# Substitutions in a minibinder against a Syntrophomonadaceae DNA polymerase beta domain protein region

The target was a DNA polymerase beta domain protein region from Syntrophomonadaceae.

Target sequence: MAEGKGRADISDYRVLRRRLLGLEERKKERLYRLAWQRAVDVATMLKERYGAGEVYLYGSLAWGGFDEHSDIDLFVVGLAGEYWQAYIDAEAAASPFLVSVACAEDCTESLKAKVKEKGVRL

Starting binder sequence: QSILEKALDLKKEVLKVKELVKKDKEDPETQRKIKRVVRKGRALKHEFAVEYARLEAKIAEYGAEEMRKEKEEAEEASRILKRILALNMEIKN

Co-folded model of the target and the binder:
Amino acid sequence: MAEGKGRADISDYRVLRRRLLGLEERKKERLYRLAWQRAVDVATMLKERYGAGEVYLYGSLAWGGFDEHSDIDLFVVGLAGEYWQAYIDAEAAASPFLVSVACAEDCTESLKAKVKEKGVRL
Amino acid sequence: QSILEKALDLKKEVLKVKELVKKDKEDPETQRKIKRVVRKGRALKHEFAVEYARLEAKIAEYGAEEMRKEKEEAEEASRILKRILALNMEIKN
């Protein structure tokens, strides 16, 4: 009766597709968790080594749509150290993710308001 | 072409895109231009960070007075780049 492999019907296709979607969701969840941990690591480093007062997470990691090619977007208030040294260290701490570090003094009032309202304070 | 010149050129491009965003952010051509200037900003940021590290090493070796002109140019490029990155963040989000 049943040939061992290669037999498929519409119900087998739907089961496979559901399983593949579940694998995709787990991969996305692992990606989010890792990126979130890296964001916390960078924020801690900026506060401890570069005197950052506040660090917020925003962008796709905070608001949805994060993927393996997305930046970890960080908004920093009160960075006391030299920015480019802080960026170099942030890039290393965020690996394998790209990181963007924006300082409050360089941002428009509308962006600052959006980050303060909808961002995640780390 | 120097990083300062690249930064000045990119700032002009970003300001043009910002004006397009004010008119119609949802226009598909405008969306493509946003993605382009964001990508260019990321690339130039990385290039500058590498060059900044090289400059700091030269300052340590030769002293700040010897490297004063290069430091002043780098500081100007830094200000322009930070502005570009902030503008890109605004128009992207």

All structures and binding outcomes were computational predictions, not measurements.

## 1. K45->M, K82->I

Relative to the starting binder, these substitutions greatly raised predicted affinity. M45 gave up lysine's hydrogen bond to the target V99 backbone but added target Y83 to its contacts with W84 and Y87. I82 kept target Y83 and W84 and reached D106. Methionine plausibly suited this aromatic patch better than a charge, although neither substitution was isolated. This candidate became the parent.

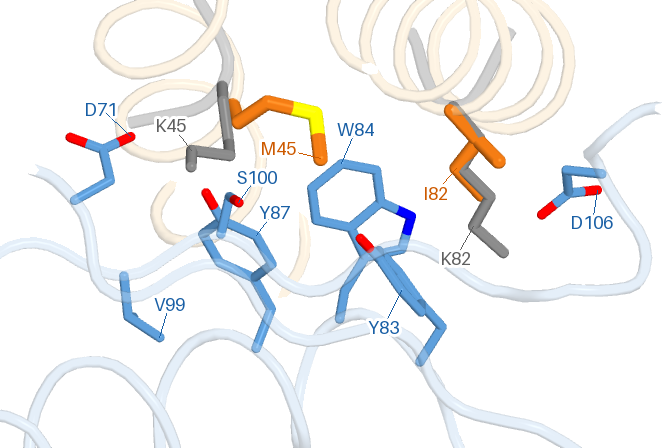
K45->M and K82->I near target Y83, W84, Y87 and D106, with old side chains gray, new ones orange and target residues blue. The close-ups each come from a single predicted structure, whose polar contacts are dashed; only those that persist from model to model count as bonds in the text.

## 2. L85->I, E90->F

Against the parent, predicted binding was much weaker. L85 had rested on target A102, whereas I85 only grazed V101, perhaps because isoleucine branches closer to the backbone. F90 lost glutamate's marginal contact with target L111 and found no lasting partner.

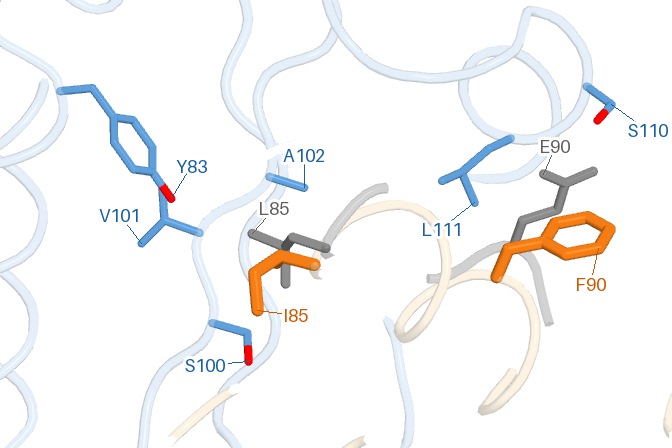
L85->I and E90->F near target V101, A102 and L111.

## 3. F48->W, A49->N

In the modelled complex, this pair was strongly affinity-reducing. W48 retained phenylalanine's contact with target W84, but N49 only brushed the W84 and I88 side chains against which alanine had sat. A small polar amide may have been a poor match for that nonpolar surface.

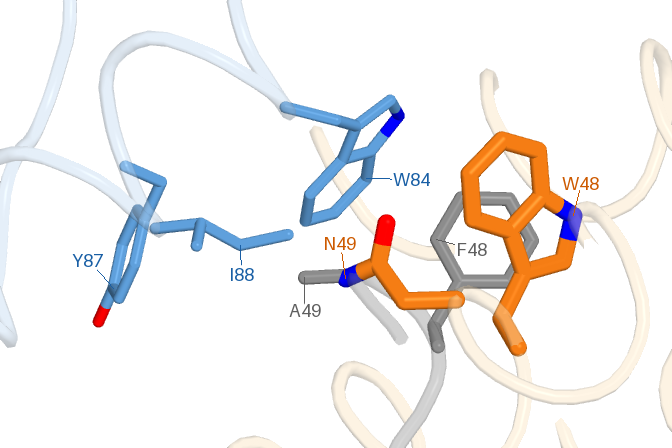
A49->N and F48->W near target W84, Y87 and I88.

## 4. I82->W, M89->E

This candidate was predicted to bind far more loosely than the parent. M89 had occupied a hydrophobic site formed by target Y58, F75, L111 and V115. E89 hydrogen-bonded to target Y58 and S100 but left the other three and approached the like-charged D73. Those changes probably outweighed any benefit from W82, which exchanged target D106 for Y87 and C103.

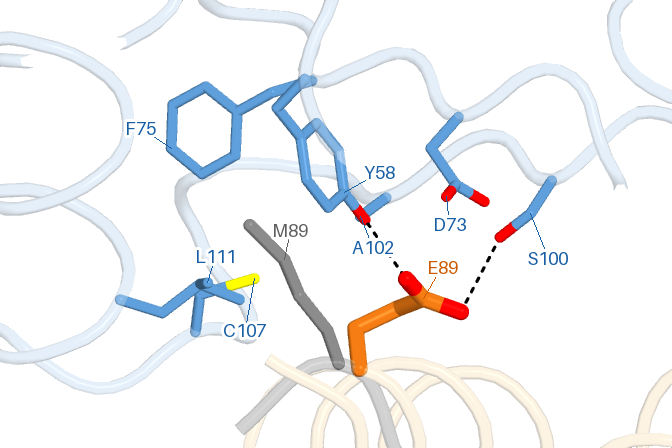
M89->E near target Y58, D73, F75, S100 and L111.

## 5. M45->R, M89->F

When introduced into the parent, these substitutions impaired predicted binding. R45 gained a hydrogen bond to target S100 but lost Y83 and returned a charge to the aromatic patch. F89 kept target Y58, L111 and V115 but not F75, suggesting that a rigid ring fitted less well than flexible methionine.

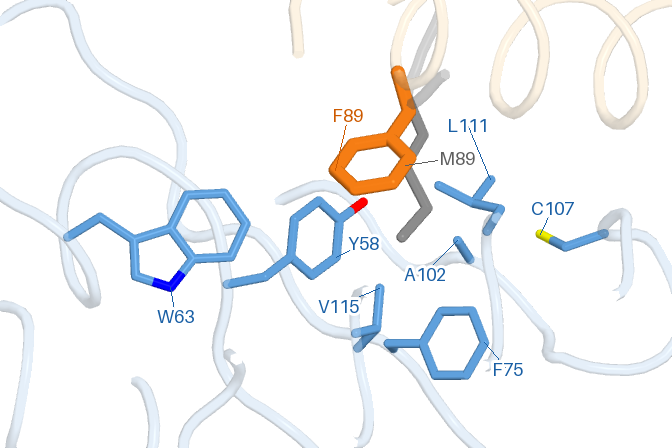
M89->F near target Y58, F75, L111 and V115.

## 6. R42->D, I82->N

With the parent as baseline, this pair lowered computed affinity. R42 had formed a salt bridge with target D71 and lain against L98. D42 lost both and set a negative charge beside D71, a likely source of repulsion. N82 kept target Y83 but lost W84 and D106.

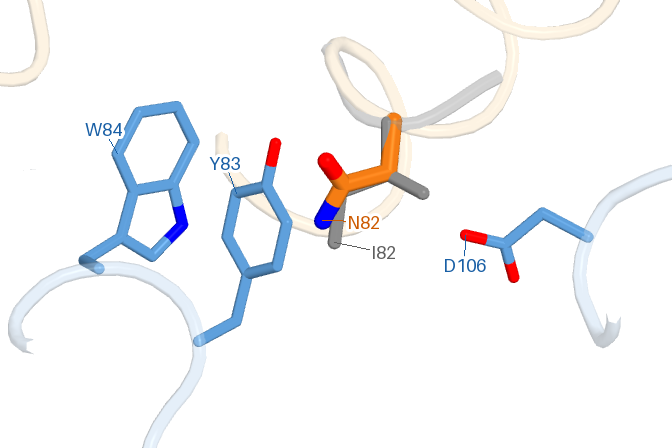
I82->N near target Y83, W84 and D106.

## 7. L85->M, E90->H

Predicted binding was weaker than the parent's. Binder residue 85 shifted from target A102 to S100, while H90, like the glutamate before it, only skimmed the surface around target L111. These small differences did not clearly explain the loss.

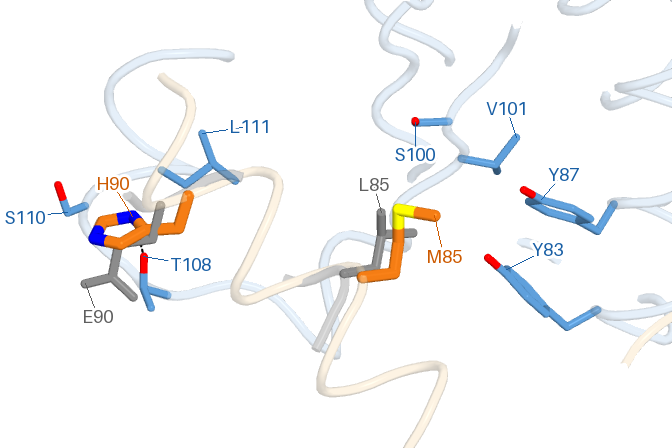
L85->M and E90->H near target S100, T108, S110 and L111.

## 8. M45->A, Y52->L

These substitutions were predicted to be affinity-reducing. A45 still met target W84 and Y87 but no longer reached Y83, and L52 kept target W84 while losing E82. Shortening both side chains may have left the aromatic patch less well covered.

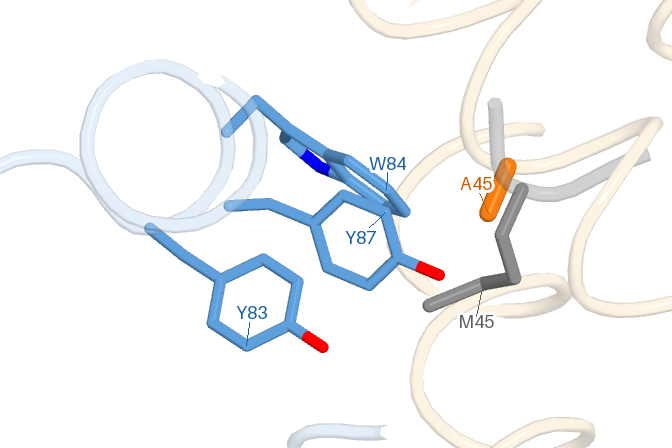
M45->A near target Y83, W84 and Y87.

## 9. R42->P, H46->N, F48->A, Y52->N

Binding was expected to be far looser than the parent's, and the candidate could not be placed reliably on the target. It replaced the side chains that had paired with target D71 and E91, along with two rings that had flanked W84. Proline may also have disturbed the binder's second helix, but the effects could not be separated.

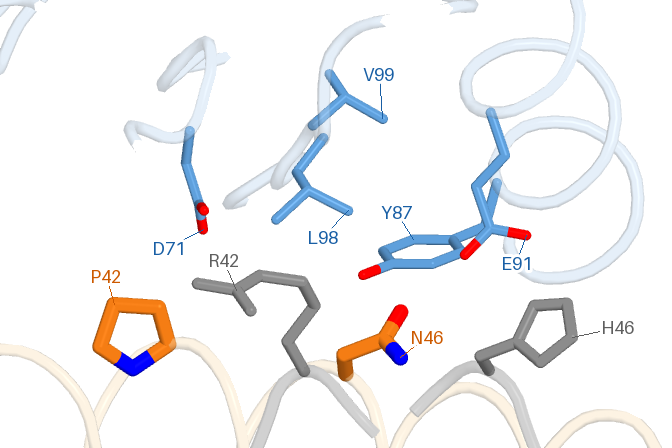
R42->P and H46->N laid onto the parent's pose, near target D71, E91 and L98.

## 10. R42->V, H46->F

Introducing this pair severely impaired predicted binding, and no dependable bound arrangement emerged. Valine could not reproduce the R42 salt bridge to target D71, nor phenylalanine the H46 hydrogen bond to target E91. These acidic residues appeared to need a polar partner at one or both positions.

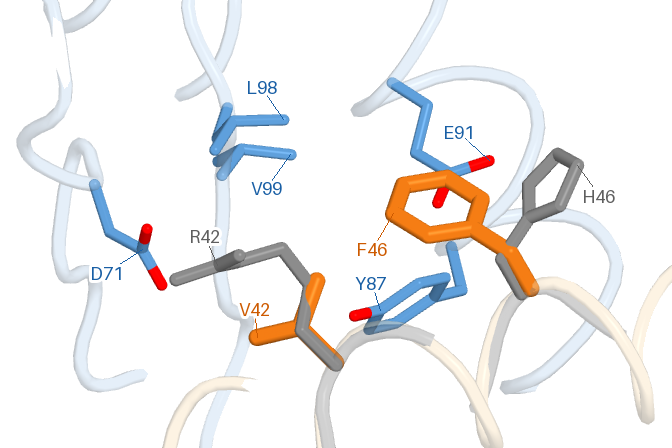
H46->F and R42->V laid onto the parent's pose, near target D71, E91 and L98.

## 11. A49->Y, Y52->L, I82->K, M89->L

Relative to the parent, this combination lowered predicted affinity. Y49 added a hydrogen bond to target Q85, and K82 kept isoleucine's partners. However, L52 lost target E82, and L89 traded target F75 and V115 for the charged D73. Poorer filling of that hydrophobic site was one possible cause.

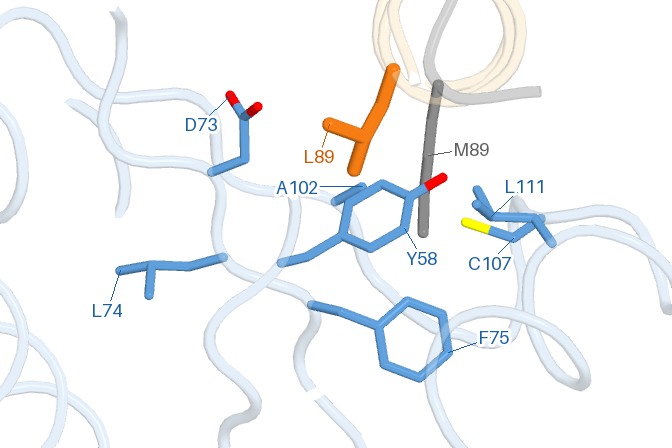
M89->L near target Y58, D73, F75 and L111.

## 12. K18->Y, I82->K

Against the parent, predicted binding was stronger. Y18, on the binder's first helix, lightly touched target T108 and S110, whereas lysine had made no stable contact. K82 retained target Y83, W84 and D106, plausibly offering its hydrocarbon stem to the rings and its charge to the aspartate. Neighboring binder R83 gained a hydrogen bond to the target D106 backbone. Neither substitution could be credited alone, and both were carried forward in the new parent.

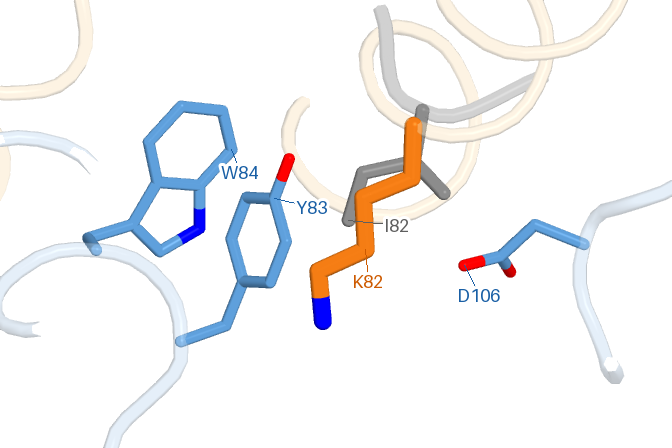
I82->K near target Y83, W84 and D106.

## 13. M45->K, F48->Y

In the computed complex, this pair was strongly affinity-reducing. K45 recovered its hydrogen bond to the target V99 backbone but lost Y83, while Y48 stayed on target W84. The result agreed with candidates 1 and 5 in suggesting that a positive charge was unfavorable at position 45, although the added hydroxyl at 48 may have contributed.

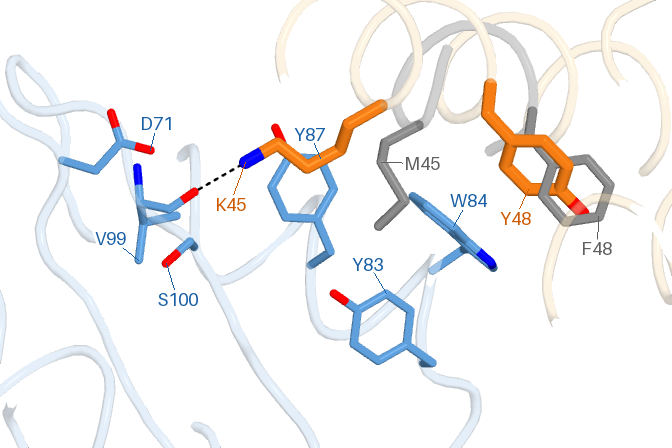
M45->K and F48->Y near target Y83, W84, Y87 and V99.

## 14. A49->Q, K82->Y

This candidate was predicted to be far looser than the parent, and its position was too uncertain to assign contacts. In the parent, A49 had touched target I88, and K82 had spanned target Y83, W84 and D106. An amide at 49 again accompanied a large loss, but the bulky ring at 82 could equally have been responsible.

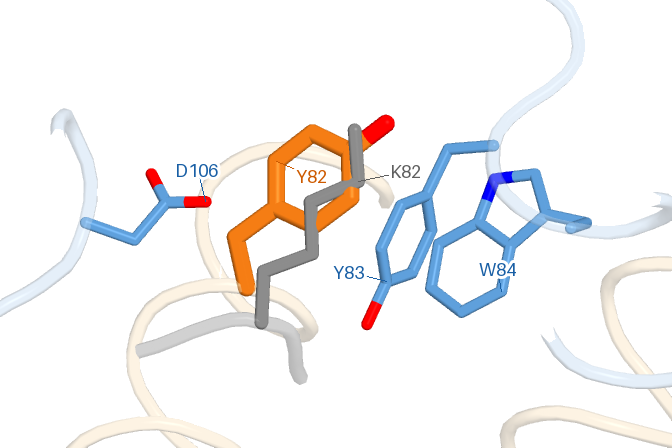
K82->Y near target Y83, W84 and D106.

## 15. A49->Y, A64->E

These substitutions had essentially no effect on predicted binding. Y49 added target W84 to alanine's contact with I88, but binder M45 lost target Y83, and binder Y52 lost target E82 and W84. Gains and losses may have cancelled. Binder residue 64 made no lasting contact in either form, and the parent was retained.

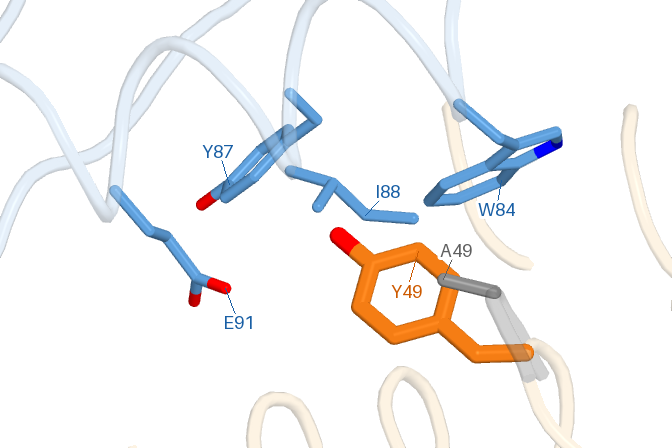
A49->Y near target W84 and I88.

## 16. M45->A, A49->Y, Y52->L, A53->K

With the parent as baseline, this set raised predicted affinity. Y49 lay across target W84, Q85 and I88 and hydrogen-bonded to Q85. K53 also bonded to target Q85, which alanine had not reached. A45 and L52 each kept only target W84. Those two substitutions had fared poorly in candidate 8, but here they may have made room for tyrosine. All four passed into the new parent.

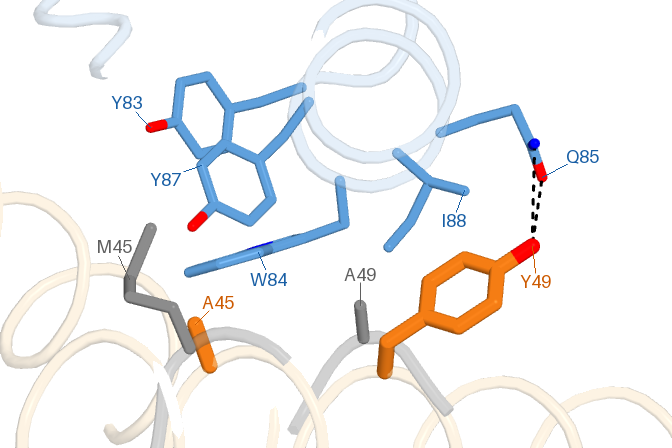
A49->Y and M45->A near target W84, Q85 and I88.

## 17. R42->L, L81->N, K92->H, N93->M

Predicted binding was much weaker than the parent's, and no reliable complex was obtained. The substitutions removed the charges behind the salt bridges from R42 to target D71 and from K92 to target D71 and D73. They also replaced N93, which had hydrogen-bonded to target D73, and L81, which had leaned on target W84. Lost charge pairing probably contributed.

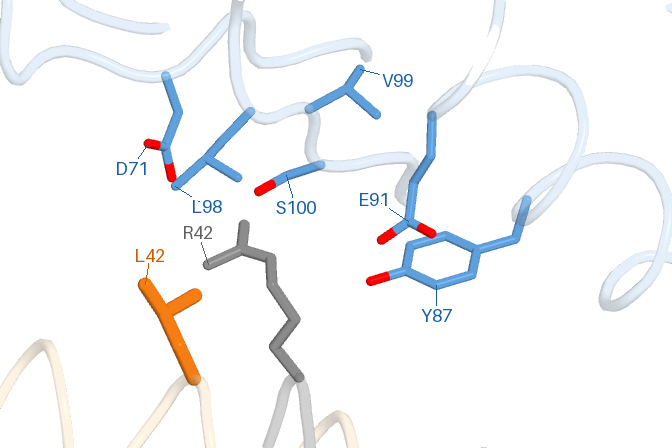
R42->L laid onto the parent's pose, near target D71, L98 and V99.

## Best design and target preferences

Candidate 16 was the best overall, with far stronger predicted binding than the starting binder. Its net substitutions were K18->Y, K45->A, A49->Y, Y52->L and A53->K.

Final binder sequence: QSILEKALDLKKEVLKVYELVKKDKEDPETQRKIKRVVRKGRALAHEFYVELKRLEAKIAEYGAEEMRKEKEEAEEASRILKRILALNMEIKN

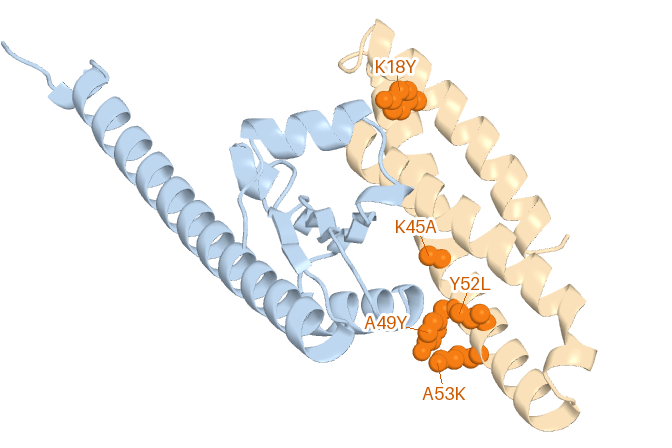
The final complex, with the target pale blue, the binder pale orange and side chains that differ from the start as orange spheres.

The predictions favored a largely nonpolar enclosure of target W84, supplied by binder A45, F48, Y49, L52, L81, L85 and the stem of K82, with a hydrogen bond from S78. Methionine at 45 appeared to suit alanine at 49, whereas Y49 did best alongside the smaller A45 and L52 and with K53 bonding to target Q85. The predictions also favored flexible, hydrophobic M89 against target Y58 and L111, positive R42 and K92 opposite target D71 and D73, and hydrogen-bonding H46 opposite target E91.

Disfavored candidates carried a positive charge at binder position 45, an amide at 49, replacements for F48, L85, M89 or E90, or substitutions that stripped partners from the target's acidic residues. Because every candidate combined substitutions, these single-position preferences remained inferences.